Scientist: Which surface does this 68-residue minibinder cover on its target, an S-protein homolog from Oleaceae?

The target sequence is MMGSFDIKLVMLSVNLLFVTLLEAYPESHVTIIGRVEKGTLTIHCYSGDNDLGIRNLAYDRSFEFSFVPNILGNTKFFCTFTTQFGSGNYAVYDHKMETERCGLNCVWYIEEKGPCLVLNPEKNLWCQPWKNPGKWLHETHQN

The starting binder is MPIYIRIRMSDSEYSALVAAIEASVTDPEERQRLLRVLSRNSYRDGDHIVVILDDPAADEILEIFDAL

Co-folded model of the target and the binder:
């Protein structure tokens, strides 16, 4: 069907398109921001393929990572958060969260009450309670 | 899949990071390697420096930065 010259043009065009798509392909970002004033925040973020390590995060410090999500929409990240107020394992990124909640920049404030996602574009917070409440939270809920 | 760690810091924090690598990393070849990785992956963004690292290099540098 294609001559030798036409095949070379198609292969060059495909190669150039591939380079252009890689340069233009958007990265997704996850940012974890410590907002626990008392004690430390320990974070452990990972996916099925990657372990980002265990980190201690002081108040108002951040940990940010970026990636190109897979084309099947299966990219998912989890973080385990540990504070004196509570702990738990939470999904911090998936395709549905990106498309419906945070967009390309999923920002989590880790507060005394729990992890809070910044909703884009409105910028208000969507907070989850600690899955494992700490002693401090139990004591504040006295009968 | 490639994962990029982003470390946003002030000029004073960047200087402290360089000093901490120089002081705490005793193997001269590893010290030089970390300093090169740091400098080659550091970018000015307004009043801040952004360091963008792949996962293996980020572990060592981030541990040192977190200890500051």
């Amino acid at each position: 069907m294609m001559g030798s010259f036409d095949i070379k043009l198609v292969m060059l065009s495909v190669n150039l398109l591939f380079v252009t798509l890689l340069e233009a392909y958007p990265e997704s970002h996850v940012t974890i921001i410590g907002r626990v004033e008392k004690g430390t925040l320990t974070i452990h973020c990972y996916s099925g393929d990657n372990d980002l390590g265990i980190r201690n995060l002081a108040y108002d410090r951040s940990f940010e990572f970026s990636f190109v999500p897979n084309i099947l929409g299966n990219t998912k990240f989890f973080c385990t958060f540990t504070t004196q107020f509570g702990s738990g394992n939470y999904a911090v990124y998936d395709h549905k969260m990106e498309t419906e909640r945070c967009g390309l920049n999923c920002v989590w404030y880790i507060e005394e009450k729990g992890p809070c996602l910044v909703l884009n574009p409105e910028k208000n917070l969507w907070c989850q309670p600690w899955k494992n409440p700490g002693k401090w939270l139990h004591e504040t809920h006295q009968n | 899949m490639p994962i990029y760690i982003r470390i946003r810091m002030s000029d004073s924090e960047y200087s402290a990071l360089v000093a901490a690598i120089e002081a705490s990393v005793t193997d001269p070849e590893e010290r030089q390697r970390l300093l090169r990785v740091l400098s080659r992956n550091s970018y000015r963004d307004g009043d801040h420096i952004v360091v963008i690292l792949d996962d293996p290099a980020a572990d060592e540098i981030l541990e040192i930065f977190d200890a500051l």

Colleague: It covers the edge of a β-sheet and the neighboring loops. The binder's first strand pairs with the backbone of target E64 and S66, while binder M1, I3 and I5 lie against a patch rich in phenylalanine. Binder E13 and D59 form salt bridges with target R61 and R55, respectively. All structures and binding outcomes here are computational estimates, and none has been measured.

Scientist: Take the best design so far as the reference, beginning with that one. What does I3L+Y4R+D59P do?

Colleague: Predicted binding is weaker, and the variant has no reliable placement on the target. In the reference, binder I3 touches target N50, L52, F65 and F77, Y4 pairs with target S66, and D59 bridges to target R55. Proline removes that charge and may distort the third helix, but any of the substitutions could be responsible.

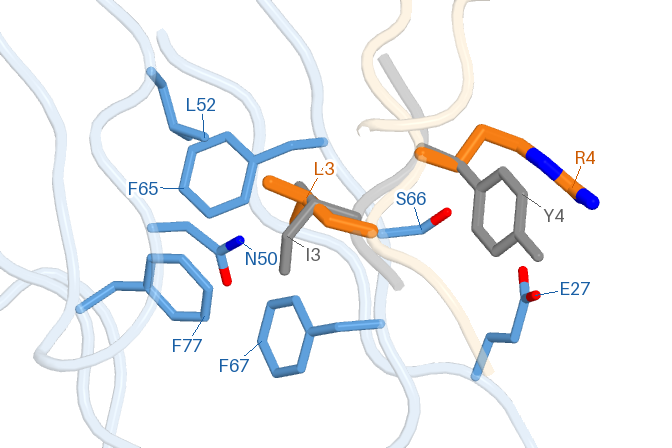
Binder I3L+Y4R, with old side chains in gray, new ones in orange, and target residues including L52, F65, S66 and F77 in blue. Throughout, dashed lines are the polar contacts of just the one model drawn; the description keeps to bonds found in a majority of the models.

Scientist: What about R6E+D59E?

Colleague: This variant is expected to be a weaker binder, also with an uncertain placement. Binder R6 lies against target H29 and forms a salt bridge with target E64, so glutamate there could turn attraction into repulsion. D59E keeps the charge facing target R55, though its extra length may matter.

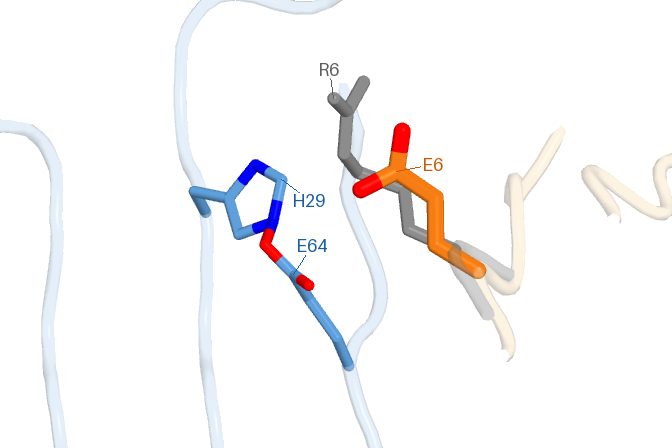
Binder R6E beside target H29 and E64.

Scientist: And R6F+D55E?

Colleague: Predicted binding is stronger, making this the reference. Binder F6 keeps the backbone hydrogen bond to target E64 and lies across target H29, E64, F65 and S66, while binder R8 takes over the salt bridge. Where D55 only grazes target D51 and L52, the longer E55 hydrogen-bonds to target N50 and rests on L52. Both the broad ring and the added reach could help.

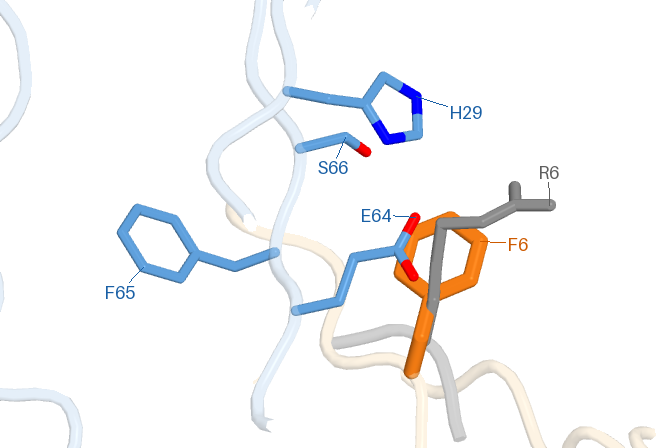
Binder R6F with target H29, E64, F65 and S66.

Scientist: How does Y4T fare on that background?

Colleague: It is expected to be a stronger binder, and T4 is carried forward. Either residue pairs with target S66 through the backbone, so threonine's preference for β-strands may be the advantage. Elsewhere, binder M1 gains a backbone hydrogen bond to target N50, and binder R8 loses its salt bridge.

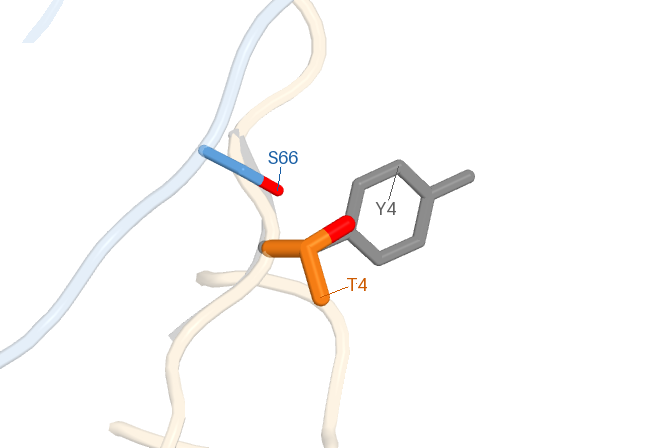
Binder Y4T next to target S66.

Scientist: What happens with F6Y+R8A+L62V?

Colleague: Predicted binding is much weaker. Binder Y6 adds a hydrogen bond to target S66, and position 8 has only a glancing contact either way. However, the shorter V62 hardly reaches target R55, which L62 rests against, and binder E55 loses its contact with target L52. Poorer packing along the third helix may outweigh the new bond, though the effects cannot be separated.

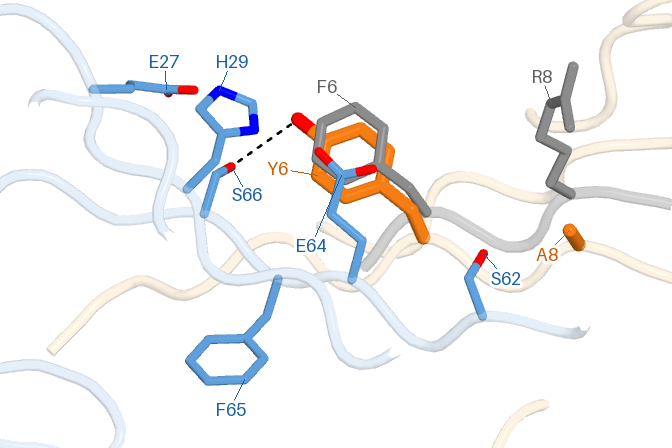
Binder F6Y+R8A among target residues including H29, S62, E64 and S66.

Scientist: And I3T+F6N+D66W?

Colleague: The variant is expected to be a much weaker binder, with no dependable bound structure. Binder I3 and F6 give way to smaller polar residues, which probably cover their target patches poorly. Tryptophan also removes the charge that binder D66 uses in a salt bridge with target R55.

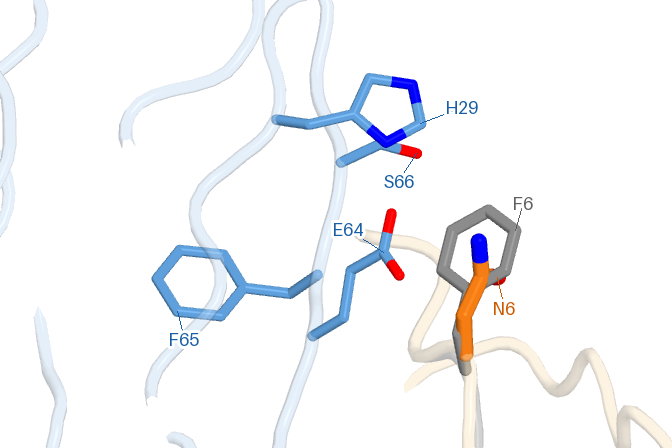
Binder F6N, overlaid on the reference pose, with target H29, E64, F65 and S66.

Scientist: What comes of E22R+P56E+D66E?

Colleague: Predicted binding is stronger, and all three join the reference. Binder positions 22 and 56 have no persistent target contact before or after, and E66 lies against target R55 in place of the D66 salt bridge. Binder F6 regains contact with target F65, binder R8 bridges to target E64 again, and the binder's own F65 gains a backbone hydrogen bond to target R61. Glutamate suits helices better than aspartate, so the third helix may settle more favorably, but no single substitution can take the credit.

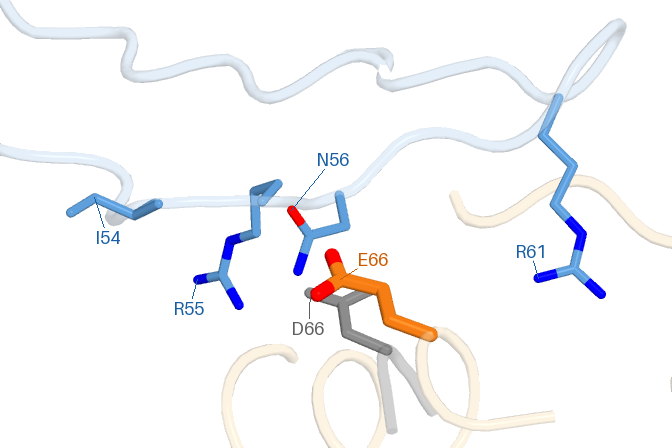
Binder D66E with target I54, R55, N56 and R61.

Scientist: What does L34A do?

Colleague: Predicted binding becomes much weaker, and the binder's placement is uncertain. L34, in the binder's second helix, has no lasting contact with the target. Trimming it to alanine may leave a cavity in the fold that supports the interface.

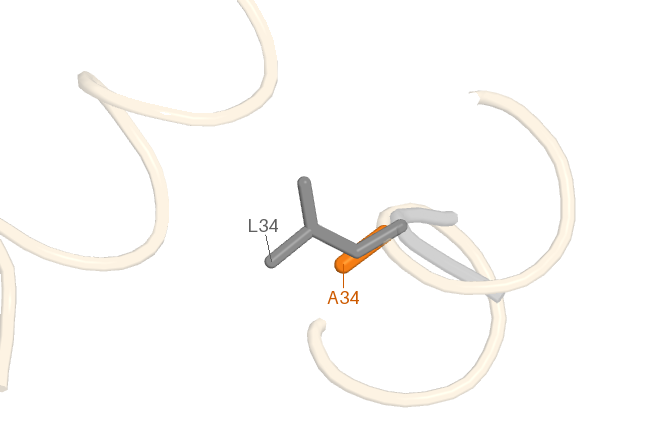
Binder L34A, overlaid on the reference pose, with no target residue near enough to draw.

Scientist: How about P28E+R44E?

Colleague: That is expected to be a weaker binder. Neither position, in the binder's second helix and second strand respectively, engages the target before or after. The bridge from binder R8 to target E64 disappears, but it also does with Y4T, so the contacts leave this result unexplained.

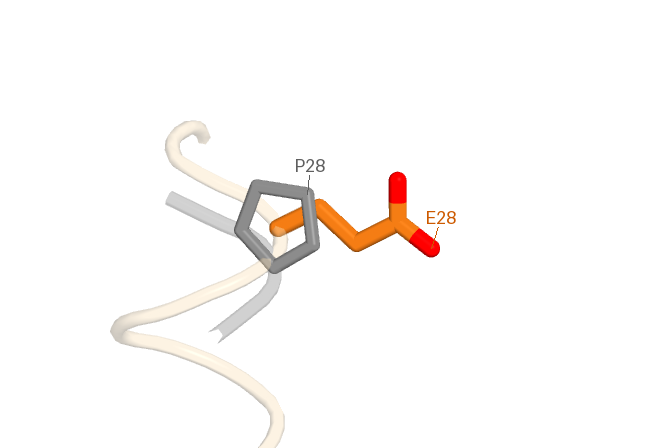
Binder P28E, with no target residue within drawing distance.

Scientist: And R33K+I64T?

Colleague: Predicted binding is much weaker, with no trustworthy arrangement of the complex. Neither binder R33 nor I64 holds on to the target in the reference. Lysine preserves the charge, whereas threonine puts a smaller, polar side chain into the third helix and might disturb the fold.

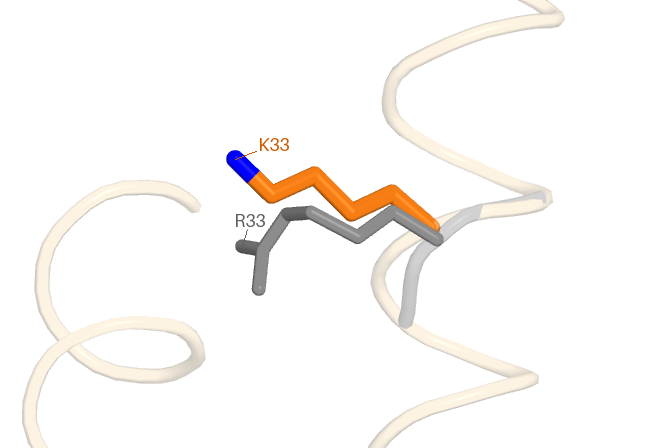
Binder R33K, superimposed on the reference pose, with no target residue close enough to show.

Scientist: What is the result of I5L+L62F+L68F?

Colleague: A much weaker binder is expected, and its position on the target is unresolved. In the reference, binder I5 and L62 both meet target F63, L62 also rests on target R55, and L68 just brushes target R61. The substitutions are all hydrophobic, so the trouble may be shape, perhaps crowding around target F63.

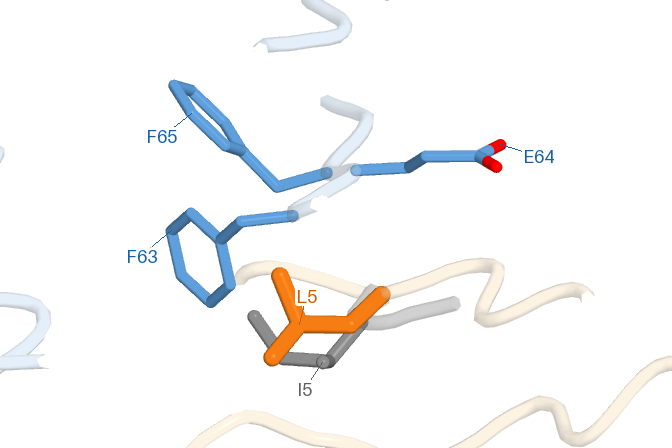
Binder I5L, overlaid on the reference pose, with target F63, E64 and F65.

Scientist: And M1V+F6V?

Colleague: Predicted binding is much weaker. Binder V1 adds a backbone hydrogen bond to target D49 but loses target T75, while V6 keeps target E64 and gives up H29, F65 and S66. Binder F65 also lets go of target R61, although E66 gains a salt bridge to target R55. Valine may be too short at one or both positions.

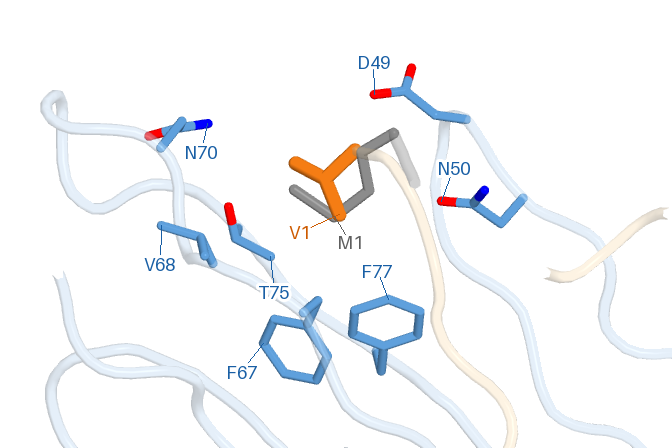
Binder M1V among target residues including D49, N50, F67, T75 and F77.

Scientist: What about S39A+I52K?

Colleague: This variant is expected to be a stronger binder and becomes the reference. Neither binder position has a sustained target contact before or after. Binder I3 and F6 even lose contact with target F65, and binder R8 loses its salt bridge, so the contacts do not explain the gain. Alanine might stabilize the second helix.

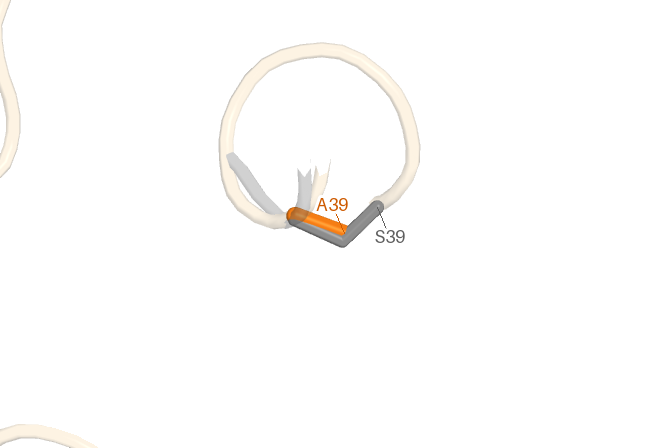
Binder S39A, with no target residue near enough to appear.

Scientist: How does F6I+E55W+L68H compare?

Colleague: Its predicted binding is much weaker. Binder I6 keeps the strand pairing and touches target F65, but loses target H29 and S66. W55 lies against target D51 and L52 without the hydrogen bond to N50. H68 loses the faint contact with target R61, from which binder F65 also detaches. These losses seem to outweigh the renewed contacts of binder I3 with target F65 and binder R8 with target E64.

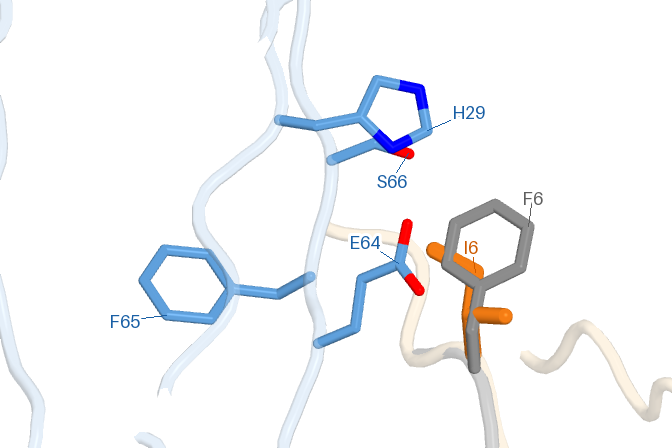
Binder F6I beside target H29, E64, F65 and S66.

Scientist: What does I64T do alone?

Colleague: It is expected to give a much weaker binder, one that cannot be placed reliably. That is enough to account for the R33K+I64T result. Since binder I64 has no stable target contact, its likely role is to secure the third helix within the fold.

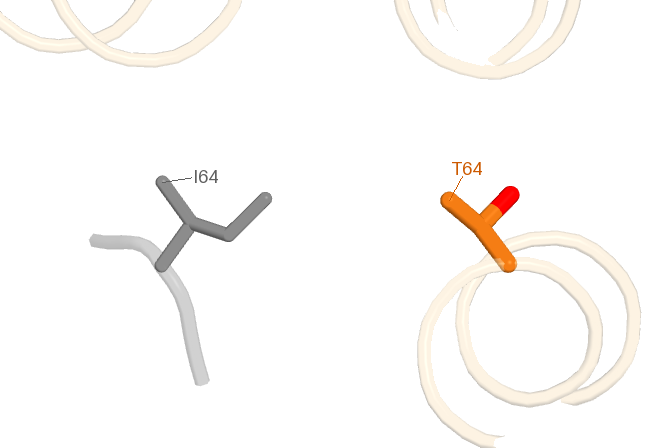
Binder I64T, superimposed on the reference pose, with no target residue within drawing distance.

Scientist: And T26P?

Colleague: Predicted binding is about the same, so the reference keeps T26. Neither residue engages the target, and this binder loop apparently tolerates proline's restricted backbone.

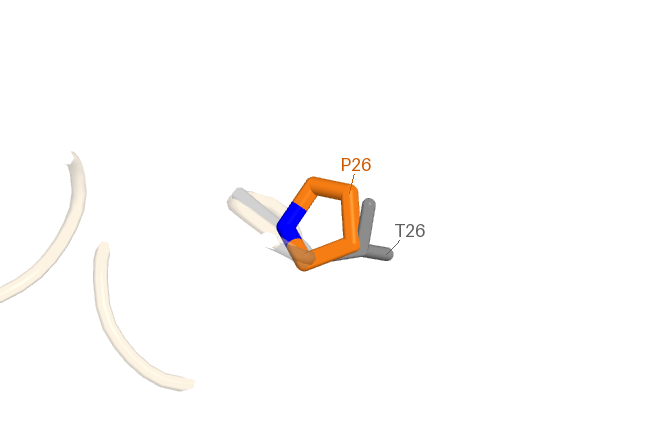
Binder T26P, with no target residue close enough to show.

Scientist: What does R33K do alone?

Colleague: It leaves predicted binding essentially unchanged and is not carried forward. Both side chains are positive, and neither makes a lasting target contact. This supports I64T as the damaging member of the earlier pair.

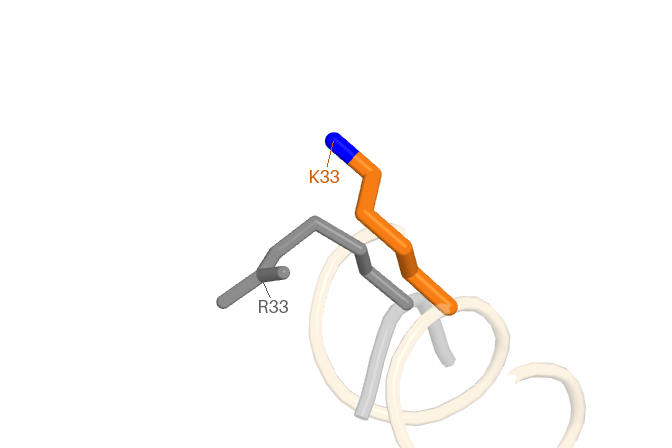
Binder R33K, with no target residue near enough to draw.

Scientist: Which design is best overall?

Colleague: The one carrying Y4T+R6F+E22R+S39A+I52K+D55E+P56E+D66E. It is expected to be a much stronger binder than the starting design, and its interface is predicted with confidence.

Its sequence is MPITIFIRMSDSEYSALVAAIRASVTDPEERQRLLRVLARNSYRDGDHIVVKLDEEAADEILEIFEAL

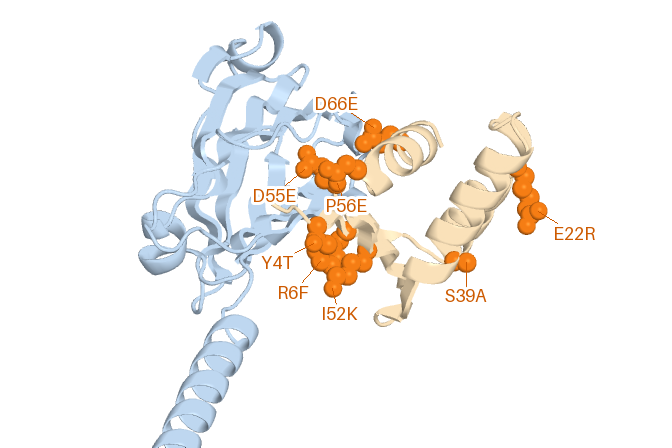
The whole final complex, with the target in pale blue, the binder in pale orange, and side chains that differ from the start as orange spheres.

Scientist: So what does this target want from a binder?

Colleague: The predictions favor a strand that pairs with target E64 and S66, with threonine at binder position 4 and phenylalanine at 6, reaching target H29. Every variant replacing that phenylalanine fares much worse, though each carries other substitutions too. Hydrophobic side chains cover the adjoining surface: binder M1 on target F67, T75 and F77, binder I3 on target L52 and F77, and binder I5 and L62 on target F63.

Around them, the favored design uses acidic side chains, with binder E13 facing target R61, D59 and E66 facing target R55, and E55 reaching target N50. Binder F65 also rests on target R61, whereas the salt bridge from binder R8 appears dispensable.

The predictions argue against shrinking binder L34 or I64, which probably support the fold. More tentatively, because the substitutions come in combinations, they disfavor an acid opposite target E64, proline at binder position 59, and changing the size or shape of the hydrophobic side chains that carry the final interface.